Researcher: The target is a GIY-YIG nuclease family protein from Gammaproteobacteria, possibly just one domain of it.

Its sequence: MAGLSGPSGGAGWQVYIIHCSDGSLYTGITTDVERRLAQHGAGRGARYFRGRDPERLVYLEDGHDRSSASRREAAIKQLQREDKWRLIESAANRLHGRGPDAGDA

The starting 64-residue minibinder: MKEFLFMIKVRKGGKTIVIVVFKDKNGNYYLYYYEVDKDTDEPEEARYTLKSEEEMKEMIRRLL

A model of the two together, with the target as the first chain:
Amino acid sequence: MAGLSGPSGGAGWQVYIIHCSDGSLYTGITTDVERRLAQHGAGRGARYFRGRDPERLVYLEDGHDRSSASRREAAIKQLQREDKWRLIESAANRLHGRGPDAGDA
Amino acid sequence: MKEFLFMIKVRKGGKTIVIVVFKDKNGNYYLYYYEVDKDTDEPEEARYTLKSEEEMKEMIRRLL
């Protein structure tokens, strides 16, 4: 019997970018972006938010395990600000809806 | 396909409350509630799905 499994400990990782009050862009990974964003807002997240507030979630990427999410996070952190905005506007951004199949629009 | 709408942060009586709201294309609102008390350091968390802007606003009023 072929079963469908729910998320496991090694799957369901997300890569995200937050636009902050000082205009900066913060990249992180999580299994639950809504909760993580709330933690950052409450001061229970990254130290990055001790002088700036998270304002908006601007990028979301699903479908990772922890290892691939970590590598993707590192790659995104190396991008120049212009390239980060290009990524945010791209079809890879789950906040925009359908990603790779958007060519028919 | 959820769209981020806004985040609210309120400090109230030694507690910090954060509410995060998303909306989907079908008009559903997803509300994540996070509350932490400095004294206990244990957060309270809740999720709500609301079917209209008015229900979402009403829920926020109840939570704050």
């Amino acid at each position: 019997m072929a079963g469908l499994s729910g998320p496991s400990g090694g799957a369901g990782w997300q890569v995200y970018i937050i636009h902050c009050s000082d205009g900066s862009l913060y990249t992180g990974i999580t299994t639950d972006v809504e909760r993580r964003l709330a933690q950052h807002g409450a001061g229970r997240g990254a130290r990055y938010f001790r002088g700036r507030d998270p304002e908006r979630l601007v990028y979301l990427e699903d479908g990772h395990d922890r290892s691939s999410a970590s590598r993707r996070e590192a790659a995104i952190k190396q991008l120049q600000r212009e390239d980060k905005w290009r990524l945010i506007e791209s079809a890879a951004n789950r906040l925009h809806g359908r990603g790779p199949d958007a060519g028919d629009a | 396909m959820k769209e981020f709408l806004f985040m609210i942060k309120v400090r109230k009586g030694g507690k910090t409350i954060v509410i995060v709201v998303f909306k989907d294309k079908n008009g559903n609102y997803y509300l994540y509630y996070y509350e932490v008390d400095k004294d206990t350091d244990e957060p309270e968390e809740a999720r709500y799905t609301l079917k209209s802007e008015e229900e979402m606003k009403e829920m926020i009023r109840r939570l704050l």

Where do they meet?

Modeller: The binder's four strands cover a target helix around Glu34, Leu37 and Ala38, the following loop with Arg44, and the stretch from Asp53 to Leu57. Every structure and binding outcome here comes from computation, not from experiment.

Researcher: Each variant makes swaps in the template, the best binder so far. Do Val36→Tyr, Pro43→Ser and Arg47→Tyr do anything to binding?

Modeller: Yes, they weaken predicted binding greatly, leaving no reliable pose. Binder Val36 rests on target Arg44, which Pro43 grazes, and Arg47 forms salt bridges with target Asp32 and Glu34. Tyrosine lacks the charge for those bridges, which may be part of the cost.

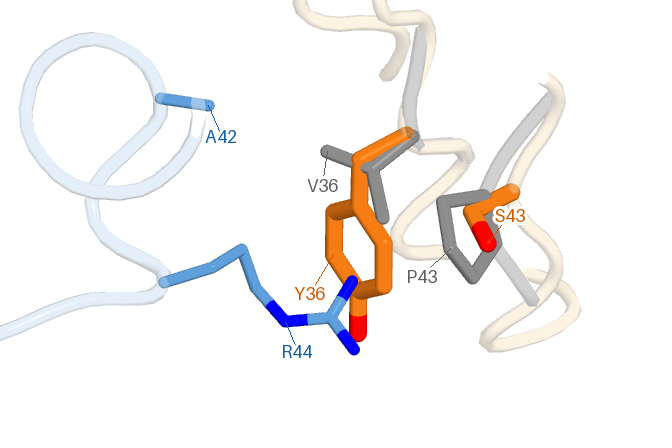
Pro43→Ser and Val36→Tyr near target Ala42 and Arg44, overlaid on the template's pose, with old side chains gray, new ones orange and target residues blue. Dashes in these pictures mark polar contacts in a single prediction; some don't hold up in repeat predictions, and the text doesn't count them.

Researcher: Are Phe22→Tyr, Tyr32→Ile and Arg47→Glu harmful or helpful?

Modeller: Very harmful, the predictions suggest, and the binder's placement becomes uncertain. Binder Phe22 lies against target Glu34 and Leu57, and Tyr32 against target Glu34, Arg35 and Ala38. Both packing surfaces change, while the new Glu47 would plausibly repel the target acids that arginine attracts.

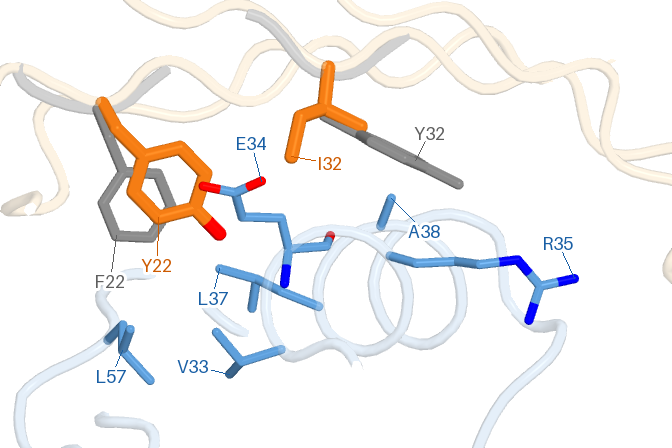
Phe22→Tyr and Tyr32→Ile near target Glu34, Ala38 and Leu57, overlaid on the template's pose.

Researcher: Should I expect Val18→Ala, Tyr32→Ala and Asp41→Gly to leave binding intact, or change it?

Modeller: Expect a change for the better, making this the template. Binder Ala18 still reaches target Ala38, Gly41 and Ala42, so a methyl seems enough against that flat patch. Binder Ala32 keeps only target Glu34. Binder Gly41 gives up the salt bridge to target Arg44 but retains the backbone hydrogen bond, and Pro43 settles against that arginine. These contacts don't readily explain the gain.

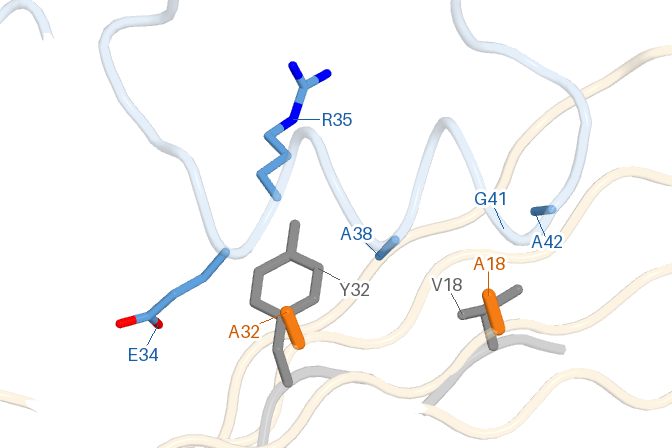
Val18→Ala and Tyr32→Ala beside target Glu34, Arg35, Ala38, Gly41 and Ala42.

Researcher: Where does a variant with Phe22→His, Tyr34→Thr, Glu42→Tyr and Pro43→Glu land relative to the template?

Modeller: Far below it in predicted binding. Binder His22 loses target Leu57, the shorter Thr34 loses target Arg44, and Tyr42 finds no lasting partner. Binder Glu43 gains a salt bridge to Arg44, but that residue's hydrogen bond with the binder backbone goes. The added charge pairing apparently cannot cover the losses.

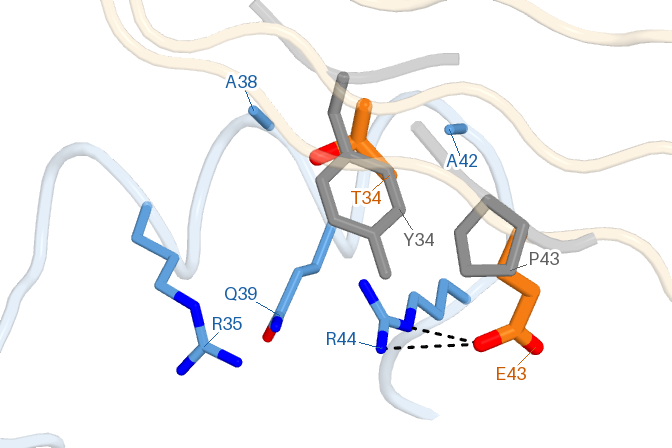
Tyr34→Thr and Pro43→Glu beside target Ala38, Gln39, Ala42 and Arg44.

Researcher: In what direction, if any, would Lys9→Arg and Thr16→Leu move binding?

Modeller: Upward, by prediction, so both enter the template. On strand one, Arg9 keeps lysine's salt bridge to target Asp53, adds a hydrogen bond to the backbone of target Gly41, and packs against those two and Pro54. Its broad guanidinium group suits that double duty. Binder Leu16 offers target Ala42 a greasier partner than threonine. Either swap could contribute.

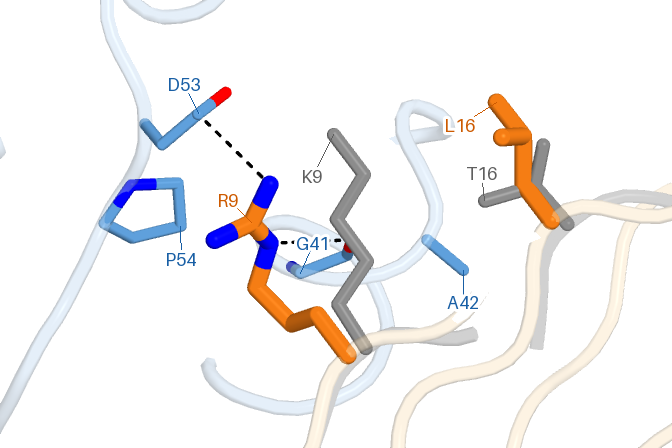
Lys9→Arg and Thr16→Leu beside target Gly41, Ala42, Asp53 and Pro54.

Researcher: Do Lys2→His and Arg47→Tyr affect binding at all?

Modeller: Yes, predicted binding drops sharply, with no trustworthy arrangement. In the template, both binder residues form salt bridges with target Glu34, and Arg47 also with target Asp32. Histidine is mostly neutral, like tyrosine, so this acidic patch probably loses both positive partners.

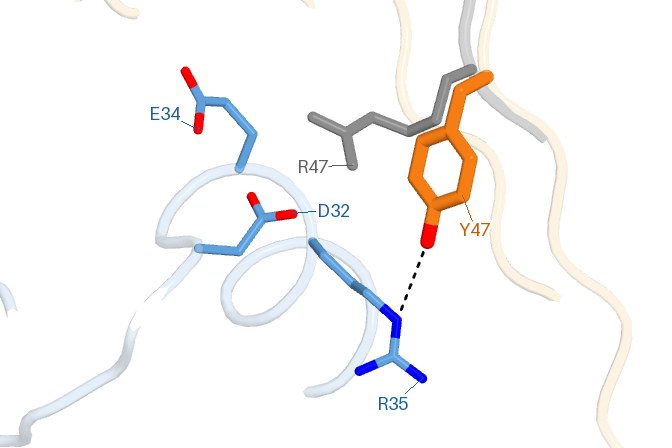
Arg47→Tyr beside target Asp32, Glu34 and Arg35.

Researcher: Does Lys2→His with Phe4→Leu hurt or help?

Modeller: It hurts badly in the prediction, and the pose is unresolved. Besides removing binder Lys2's charge near target Glu34, it shrinks Phe4, whose ring covers target Leu37, Arg56 and Leu57. Leucine is hydrophobic too, but may fill that space poorly.

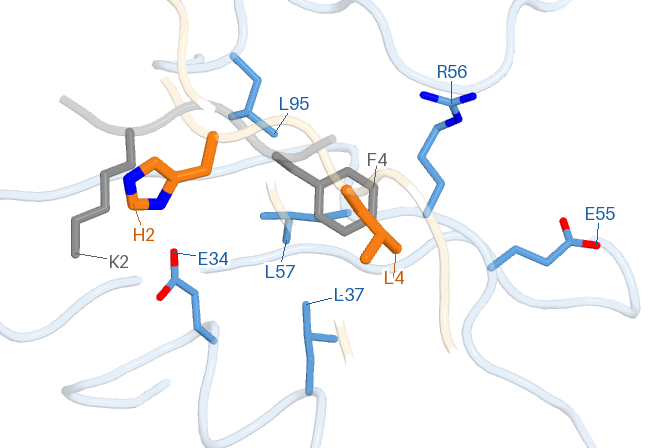
Phe4→Leu and Lys2→His beside target Glu34, Leu37, Arg56 and Leu57.

Researcher: Would Phe4→Leu, Val20→Thr and Glu35→Leu leave binding intact?

Modeller: They change it much for the worse, computationally, and no dependable pose emerges. The binder again loses its Phe4 ring. Val20, on strand two, sits on target Leu37 and Ala38, where threonine's hydroxyl would meet nonpolar surface. Binder Glu35 has no regular target contact to lose.

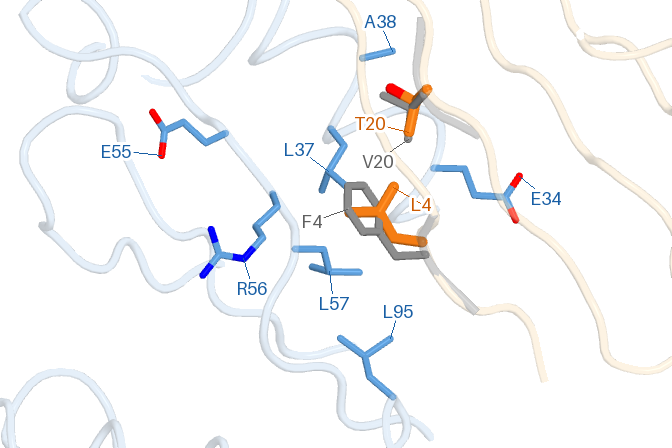
Phe4→Leu and Val20→Thr near target Leu37, Ala38 and Leu57, overlaid on the template's pose.

Researcher: Where does the Phe4→Val, Val20→Ala and Tyr34→Leu variant land?

Modeller: Far below the template, as modelled, without a credible docking position. Two binder side chains around target Leu37 shrink, as does Tyr34, which spans target Ala38, Gln39, Ala42 and Arg44. The centre is probably underpacked.

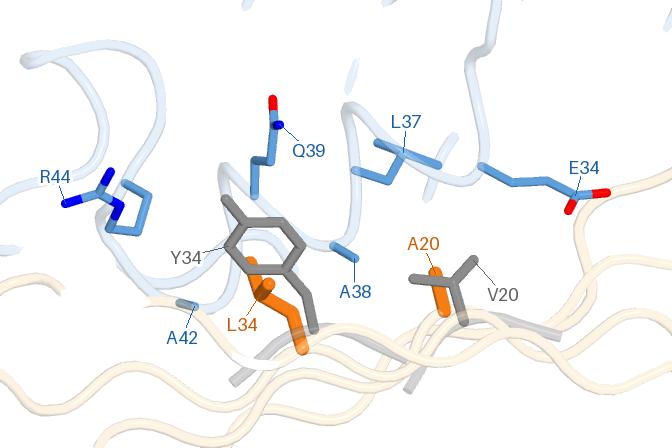
Tyr34→Leu and Val20→Ala beside target Leu37, Ala38, Gln39, Ala42 and Arg44.

Researcher: Which way would Phe22→His, Ala32→Ile and Val36→Thr move binding?

Modeller: Steeply downward, the predictions say. Binder Ile32 adds contact with target Arg35, and Thr36 hydrogen-bonds to the backbone of target Ala42. But the more polar His22 loses target Leu37 and Leu57. Binder Arg47 also loses its bridge to target Glu34 and sits near the like-charged Arg35. Those losses seem to dominate.

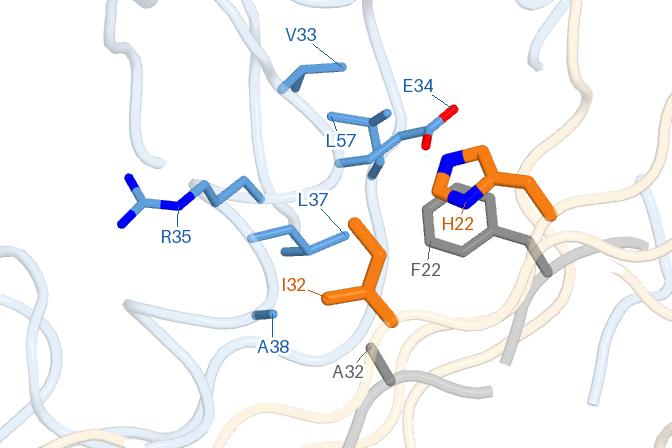
Phe22→His and Ala32→Ile beside target Glu34, Arg35, Leu37 and Leu57.

Researcher: Do Met7→Leu, Val36→Ile and Gly41→Trp do anything to binding?

Modeller: Yes, they severely weaken it in the model, which cannot place the binder with confidence. Binder Met7 lies on target Leu37 and Pro54, while binder Val36 and the Gly41 backbone engage target Arg44. Extra bulk could crowd that arginine, though the culprit is unclear.

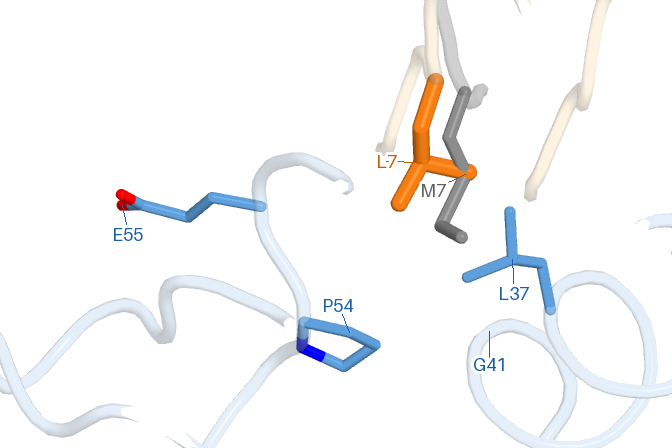
Met7→Leu beside target Leu37, Gly41, Pro54 and Glu55.

Researcher: Are Arg9→His, Ala18→Tyr and Val20→Phe harmful or helpful?

Modeller: Apparently very harmful, with no convincing predicted complex. Histidine lacks the reach and charge that binder Arg9 brings to target Asp53. Binder Ala18 and Val20 sit close against the target helix around Ala38, where two rings probably don't fit.

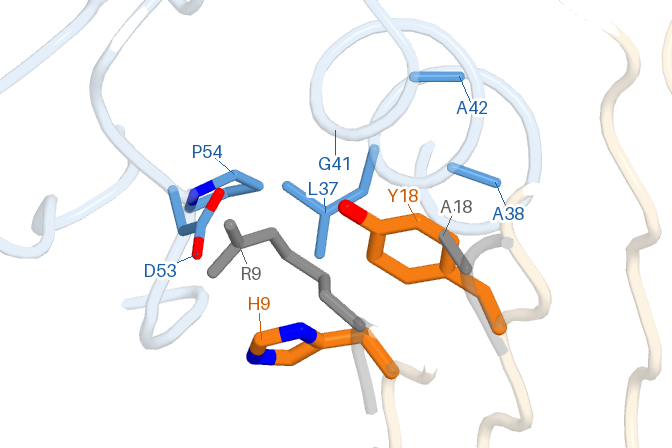
Ala18→Tyr and Arg9→His beside target Ala38, Gly41, Ala42 and Asp53.

Researcher: Should I expect Phe4→Trp and Arg9→Tyr to preserve binding or change it?

Modeller: Expect a large change for the worse, and a different pose. Binder Trp4 leaves target Leu37, Arg56 and Leu57 for Val33, Glu34, Leu60 and Leu95. Binder Tyr9 hydrogen-bonds to the backbones of target Leu37 and Glu55, but has no salt bridge to Asp53. The new contacts seem a poor trade for the original fit.

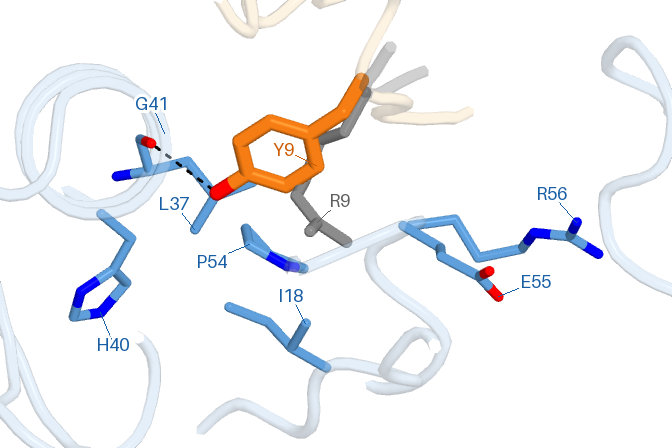
Arg9→Tyr near target Leu37, Gly41, Pro54 and Glu55, with the template overlaid on the new pose.

Researcher: Where does a variant with Met1→Gly, Glu3→Tyr, Ala32→Tyr and Tyr34→Met land?

Modeller: Above the template in predicted binding, so it takes over. On strand three, the restored Tyr32 covers target Arg35 and Ala38 as well as Glu34. Flexible Met34 keeps target Ala38, Gln39 and Ala42 but releases Arg44. Binder Gly1 drops methionine's contact with target Arg94, and Tyr3 only brushes target Leu95. Better coverage of the helix is plausible, but no swap is isolated.

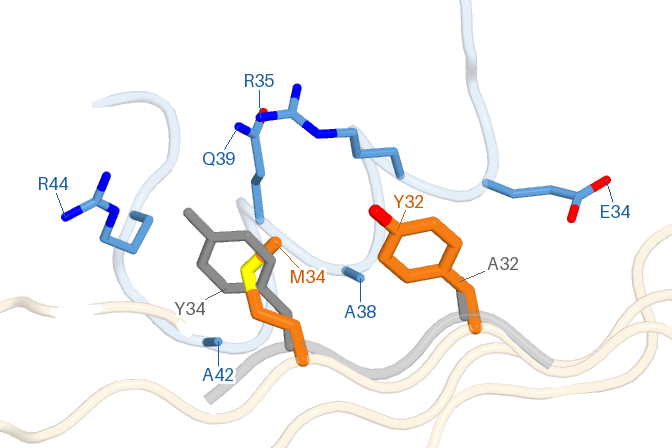
Tyr34→Met and Ala32→Tyr beside target Glu34, Arg35, Ala38, Gln39 and Ala42.

Researcher: In what direction would Met7→Ile and Tyr32→Phe move binding?

Modeller: Neither way. Predicted binding stays about level, and the template stands. Binder Ile7 meets target Leu37, Pro54 and Glu55 as methionine does, and Phe32 keeps tyrosine's three partners. The hydroxyl therefore looks dispensable.

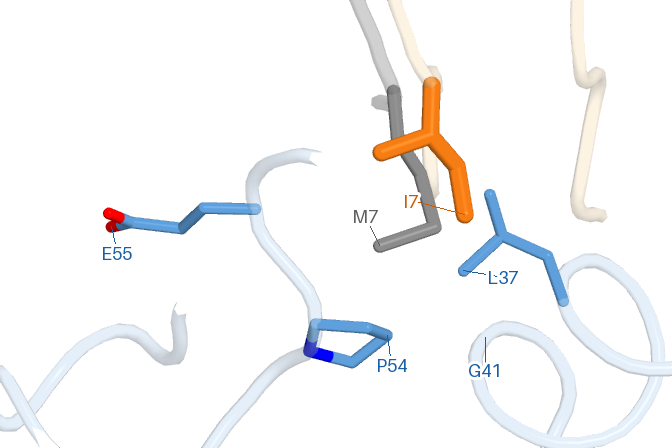
Met7→Ile beside target Leu37, Gly41, Pro54 and Glu55.

Researcher: Do Val36→Ile and Glu45→Tyr make any difference?

Modeller: Yes, predicted binding is much weaker. Binder Ile36 keeps target Arg44 but loses Ala42. On strand four, Tyr45 merely packs against target Arg35, where glutamate forms a salt bridge. Binder Met7, Phe22 and Tyr32 each shed a contact too, suggesting a wider loosening.

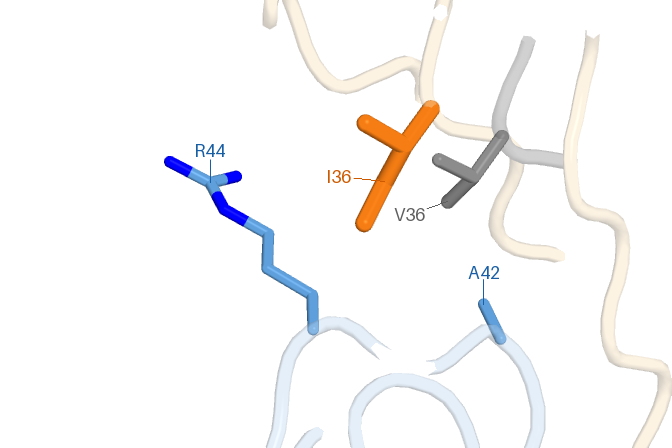
Val36→Ile beside target Ala42 and Arg44.

Researcher: Are Lys2→Trp, Val20→Arg and Met34→Leu harmful or helpful?

Modeller: Strongly harmful by prediction, leaving the pose in doubt. Tryptophan cannot replace binder Lys2's bridge to target Glu34, and Arg20 would push a long, charged chain against target Leu37 and Ala38. Branched Leu34 may also follow the target helix less well than methionine.

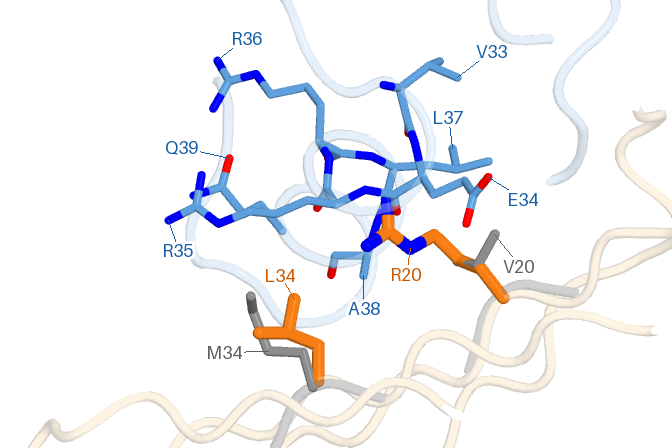
Met34→Leu and Val20→Arg near target Leu37, Ala38 and Gln39, overlaid on the template's pose.

Researcher: Which design is best overall?

Modeller: The one carrying Met1→Gly, Glu3→Tyr, Lys9→Arg, Thr16→Leu, Val18→Ala, Tyr34→Met and Asp41→Gly, with Tyr32 back in place. It is predicted to bind far better than the start, with a confidently modelled interface.

Its sequence: GKYFLFMIRVRKGGKLIAIVVFKDKNGNYYLYYMEVDKDTGEPEEARYTLKSEEEMKEMIRRLL

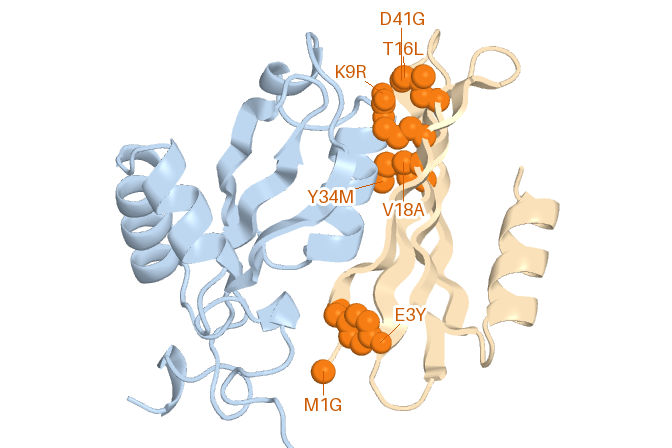
The whole final complex, with the target pale blue, the binder pale orange and side chains that differ from the start as orange spheres.

Researcher: So what does this target want from a binder?

Modeller: The predictions favor a snug hydrophobic centre ringed by matching charges, though combined swaps make each preference an inference. Binder Phe4, Val20 and Phe22 cover the target's Leu37 and Leu57 patch, and position 7 takes methionine or isoleucine. Along the target helix, the favored binder residues are Leu16, a small Ala18, Met34 and a compact Val36. An aromatic suits position 32, though alanine is tolerated.

At the rim, they favor binder Lys2 and Arg47 against target Glu34, with Arg47 also reaching Asp32. Binder Arg9 pairs with target Asp53, Glu45 with target Arg35, and the binder's Gly41 backbone with target Arg44. They disfavor removing those charges, resizing Phe4, putting polar groups at binder positions 20 or 22, and crowding the helix with large side chains at 18, 20 or 36.